# Editing a nanobody against a DUF2513 protein

The surface this nanobody covers has two parts: a helical face with both polar and greasy side chains, and a neighbouring loop that carries a glutamate. It belongs to a DUF2513 domain-containing protein from Bacillaceae. All structures and binding outcomes here are computed, not measured, and may be mistaken.

Target: MKREMDLIKTILLYLEANARPDKWIRGLNVEGYTEDQVYYHIKLLTETRLIEGRDAGIDQYFMWYASTLTWEGHEFLESIRNEAVWNKIQEIVKDKGGSISMEVLKSLAIKVSESLFLS

Starting nanobody: QVQLVESGGGLVQAEGSLRLSCLVSGDTKGIISMGWYRQAPGKQREFVARILLGGGISYADSVRGRFTISKDNSKKTLYLQMGSLQPEDTAVYYCRLGMVGEYWGQGTQVTVSS

Numbering runs sequentially along each chain, not by an antibody scheme. At the start, binder I32 in CDR1 sits between the target's helix (T10, Y14) and loop (L28, V30). In CDR2, L52 and L53 lie against the helix. Binder S33, Y37, R50 and R96 surround target E31, while the CDR3 backbone hydrogen-bonds to target N29. Each trial edits the best design so far.

## 1. I32L and L52T

How is this variant predicted to stack up against the starting design?

Result: Roughly level. In CDR2, T52 gives up leucine's contacts with target T10 and Y33 but hydrogen-bonds to target D6, and the nearby binder backbone bonds to D6 and T10. Meanwhile L32 loses target T10, and CDR3 sheds backbone bonds to the target loop. Gains and losses may cancel, and neither edit is kept.

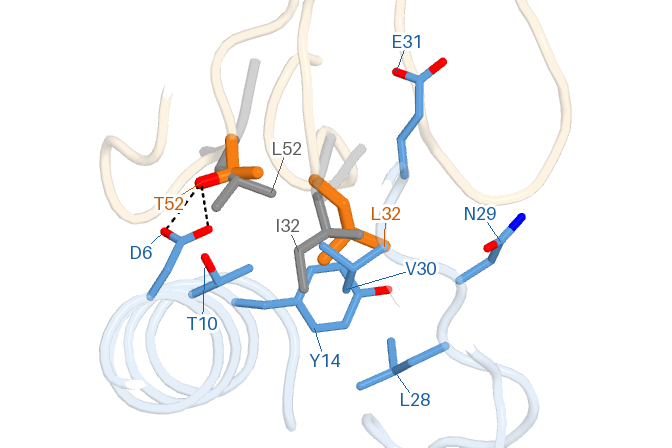
I32L and L52T near target D6, T10 and Y14, with old side chains gray, new ones orange and target residues blue. Only one of the repeated predictions is pictured each time, with dashes for its possible hydrogen bonds; a bond that most other predictions lack is treated as absent in the text.

## 2. R50L and L53Y

If you tried these CDR2 edits, what would you expect for binding?

Result: A steep predicted decline, with no reliable bound arrangement. R50 hydrogen-bonds to target Y33 and the backbone of E31, which leucine's side chain cannot do. Tyrosine may also be too bulky where L53 meets target L13 and Y14. Either edit could be responsible.

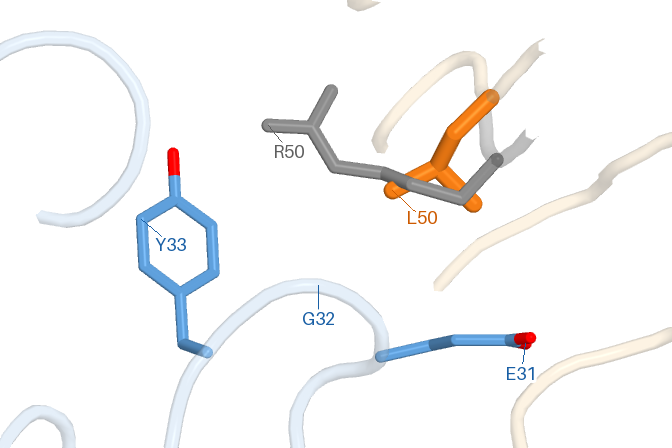
R50L beside target E31, G32 and Y33.

## 3. L52T and V100Q

Is this variant predicted to hold the target more tightly?

Result: Seemingly not; its grip stays similar. T52 hydrogen-bonds to target D6 and T10, again joined by nearby backbone bonds. But in CDR3, Q100 finds no lasting partner where valine touched target L28, and binder S33 loses target E31. The starting design stays.

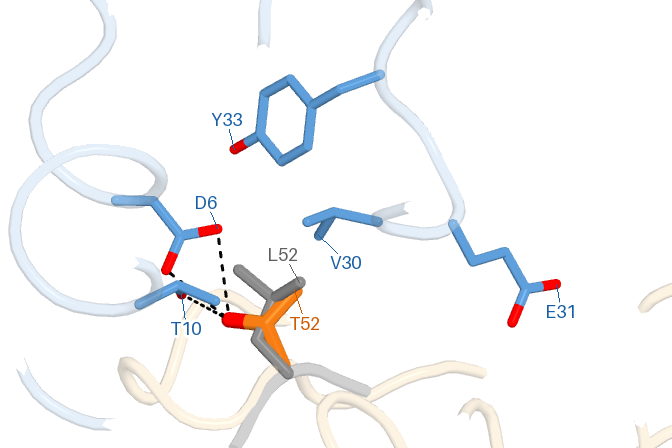
L52T with target D6, T10 and Y33.

## 4. R50D, M99T and G101H

What is the predicted effect on binding?

Result: Negative, and strongly so. The complex cannot be placed with confidence. Aspartate at 50 puts a negative charge near target E31, which plausibly repels it. The two CDR3 edits could also disturb the backbone bonds that M99 and G101 make to target N29.

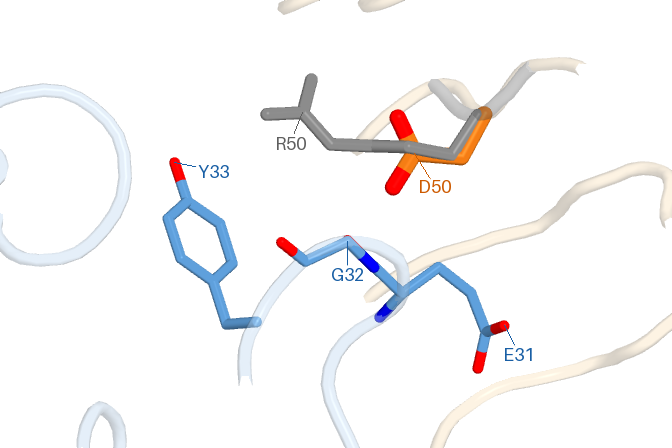
R50D near target E31, G32 and Y33, with the variant laid onto the earlier design's pose.

## 5. I32L

Does this edit alone reduce predicted affinity?

Result: Yes, affinity seems to decrease. Leucine touches the same target residues as isoleucine: T10, Y14, L28 and V30. Elsewhere, binder L52 loses target T10 and binder V100 loses target L28. Moving the side chain's branch point may nudge these neighbours out of place. I32 stays.

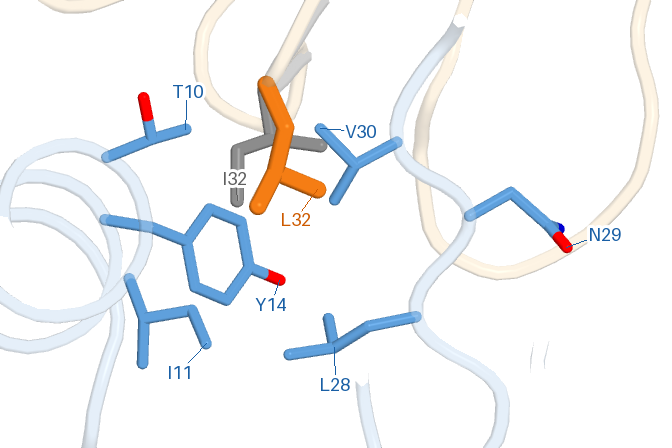
I32L among target T10, Y14, L28 and V30.

## 6. L53K and M99H

How should this variant compare with the best design so far?

Result: Far behind in predicted binding, with no dependable docking. Lysine brings a charge to the greasy patch at target L13 and Y14, a likely cost. M99 bonds to target N29 through its backbone, so the contacts say little about histidine's share.

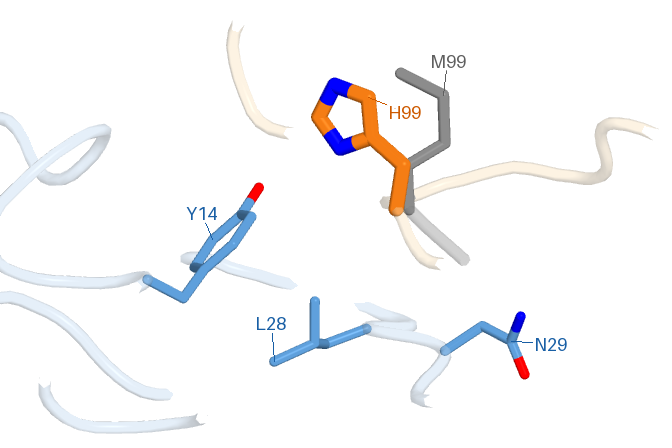
M99H near target Y14, L28 and N29.

## 7. I32L, L52T and V100Q

What would you anticipate from these edits together?

Result: Essentially no predicted change. T52 bonds to target D6 and T10, and binder R50 gains a salt bridge to D6. Q100 bonds to target Y14 and the backbone of R26. However, L32 trades target T10 for N29, and CDR3 loses backbone bonds to N29. The edits are not kept.

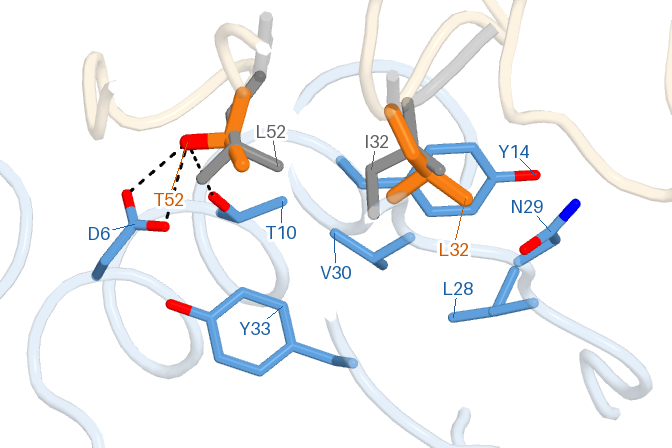
I32L and L52T with target D6, T10, Y14 and L28.

## 8. L53F, G98S and M99Q

Does the modelled grip tighten with these edits?

Result: Seemingly not; it loosens drastically, leaving no trustworthy complex. Phenylalanine stays hydrophobic but may not fit against target L13 and Y14. In CDR3, replacing G98 could restrict the backbone that bonds to target E31, while M99Q alters the next residue along. Their effects cannot be separated.

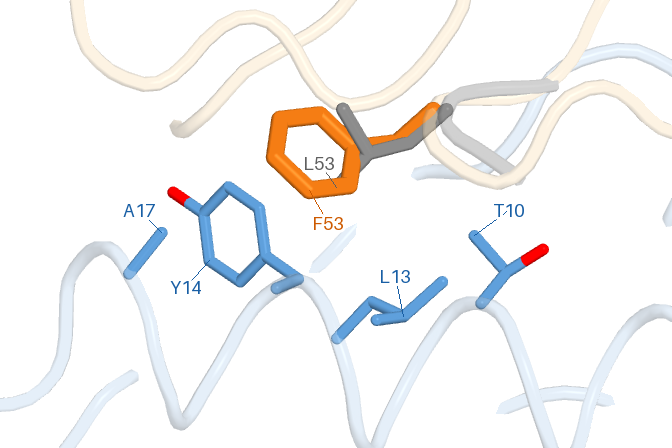
L53F against target L13, Y14 and A17.

## 9. E102S

What is this CDR3 edit's predicted effect?

Result: Positive, and E102S is carried forward. Both side chains only graze target N29. Nearby, binder G101 gains a backbone bond to target G27, while M99 loses one to N29. The benefit may come from a resettled CDR3, or from removing negative charge near an acidic target loop; the contacts do not decide it.

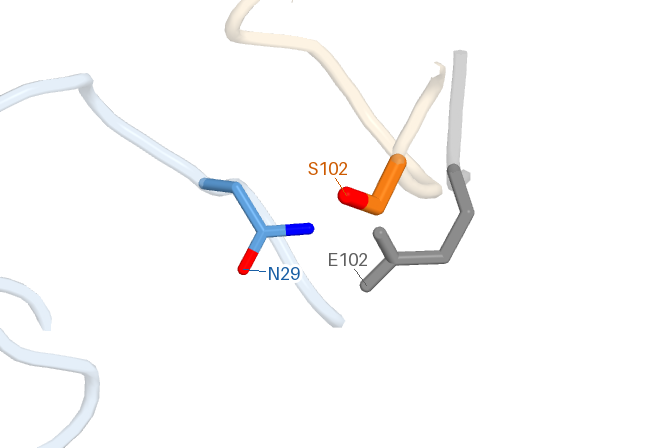
E102S beside target N29.

## 10. I32L with S102 in place

Does I32L lower predicted affinity in this setting?

Result: Yes, affinity seems to fall. Leucine keeps isoleucine's partners, and binder M99 regains a bond to target N29, but binder L52 again loses target T10. That repeated loss suggests a poor match between L32 and L52. The edit is dropped.

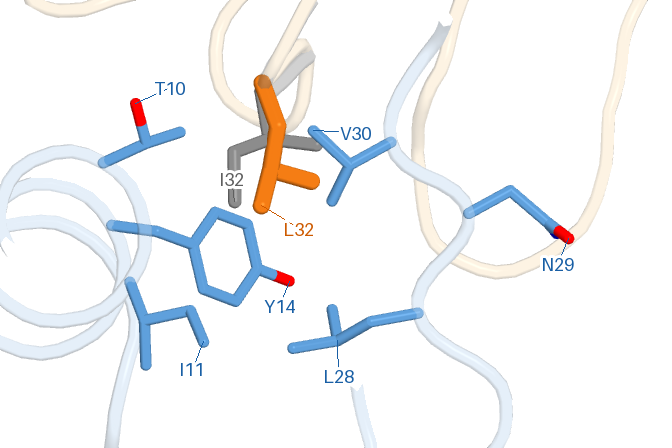
I32L with target T10, Y14, L28 and V30.

## 11. G35T and R50K

Where is this variant predicted to stand against the best design so far?

Result: Far behind it, without a credible binding position. Lysine keeps the positive charge but lacks arginine's broad hydrogen-bonding head, which engages target E31 and Y33. Threonine adds a branched side chain in CDR1, where G35 just brushes E31. Lost bonds or crowding could each explain it.

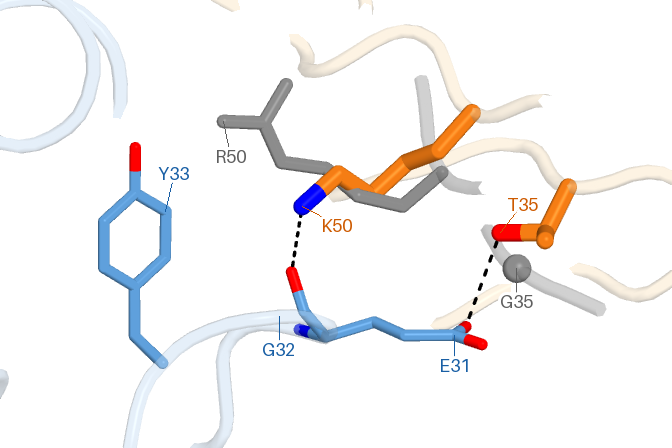
R50K and G35T around target E31, G32 and Y33.

## 12. L52A, L97M and S102Q

What outcome for binding would you expect here?

Result: A large predicted decline, and the binder's placement becomes uncertain. Alanine offers target D6 and T10 neither leucine's bulk nor threonine's hydroxyl. CDR3 positions 97 and 102 have only marginal target contact, so any harm there may be indirect.

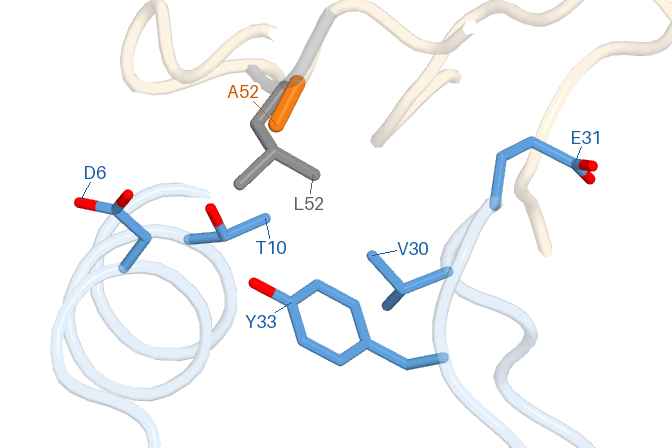
L52A near target D6, T10 and Y33.

## 13. G30D, L52I and L97S

Should this variant hold on more tightly?

Result: Seemingly not; the predicted grip is far weaker, and no convincing complex emerges. In CDR1, aspartate may constrain the G30 backbone that bonds to target N18. Isoleucine at 52 branches like threonine but has no hydroxyl for target D6, and serine removes hydrophobic bulk at 97. No single edit can be blamed.

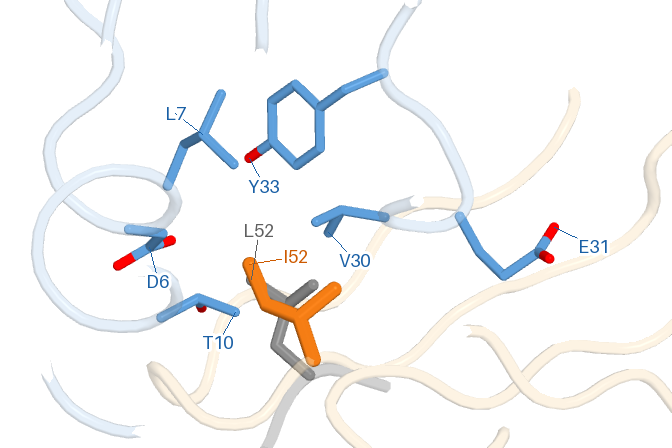
L52I near target D6, T10 and Y33.

## 14. L52T and V100Q with S102 in place

How does this pair affect predicted binding now?

Result: Positive, and both edits are kept. T52 nestles against target D6 and T10 and hydrogen-bonds to both, while the backbones of binder G54 and G56 bond to T10 and D6 respectively. Q100 leaves target L28 to touch I25 and bond to the backbone of R26.

This pair was neutral in trial 3, where binder S33 lost contacts and Q100 had no steady partner. The sequences differ only by E102S, which may help CDR3 position the glutamine.

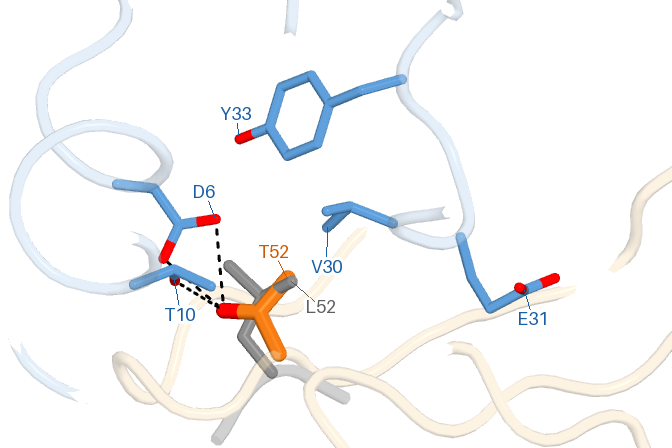
L52T with target D6, T10 and Y33.

## 15. I32L, M34Q and G35S

Do these CDR1 edits reduce predicted affinity?

Result: No, affinity seems to increase, and all three are carried forward. S35 supplies a hydrogen bond to target E31 that glycine lacked. Binder S33 shifts its bond from E31's backbone to its side chain, and binder R50 forms a salt bridge there. L32 rests on target Y14 and L28, while Q34 has no lasting target contact.

The richer network around E31 is a plausible cause, though no edit is isolated. I32L, unfavourable alone beside L52, is at least tolerated in this design with T52.

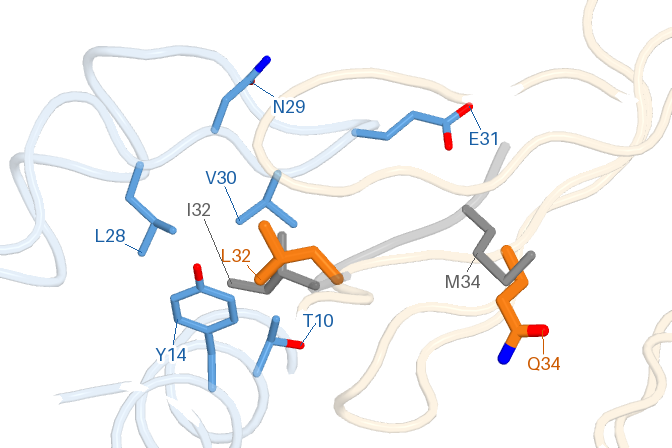
I32L and M34Q near target Y14, L28 and E31.

## 16. G30L, L32F and G54V

How does this variant's predicted binding stack up?

Result: Far behind the best design so far, with no well-defined bound state. Each edit adds bulk: at G30 near target Y14 and N18, at L32 against target Y14 and L28, and at G54, whose backbone bonds to target T10. Crowding or lost glycine flexibility may be the cause.

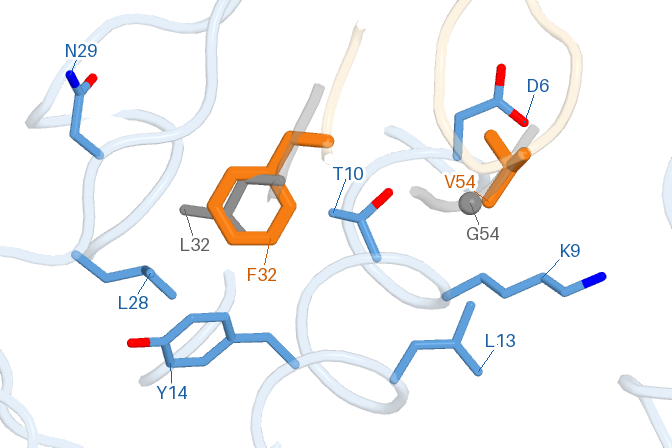
L32F and G54V near target T10, Y14 and L28.

## The best design

The design from trial 15 is the best overall, carrying I32L, M34Q, G35S, L52T, V100Q and E102S. It is predicted to bind far better than the start, with a confidently modelled interface. In that complex, T52's hydrogen bond is to target D6, and Q100 lies against target L28.

Final nanobody: QVQLVESGGGLVQAEGSLRLSCLVSGDTKGILSQSWYRQAPGKQREFVARITLGGGISYADSVRGRFTISKDNSKKTLYLQMGSLQPEDTAVYYCRLGMQGSYWGQGTQVTVSS

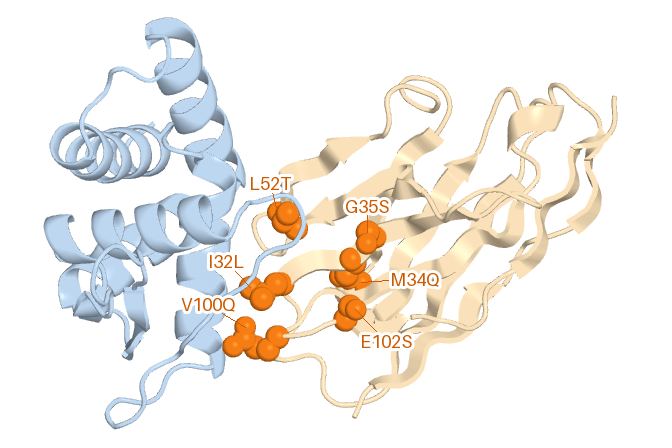
The whole final complex, target pale blue and binder pale orange, with side chains that differ from the start as orange spheres.

## What this target wants

The predictions favor surrounding target E31 with hydrogen-bond donors and positive charge: binder S33, S35, Y37, R50 and R96. At target D6 and T10, they favor a small hydroxyl side chain at binder 52, backed by the G54 and G56 backbones. Target L13, Y14 and L28 suit medium aliphatic side chains at binder 53 and 32, with the choice of leucine or isoleucine at 32 depending on its neighbours. In CDR3, they favor serine over glutamate at 102, and glutamine at 100 alongside T52 and S102.

They argue against replacing R50, putting rings or charge at 53, using alanine or isoleucine at 52, and changing L97, M99 or the glycines at 30, 54, 98 and 101. Each of these was tried only alongside other edits, so they are cautions about combinations, with no one residue shown to be at fault.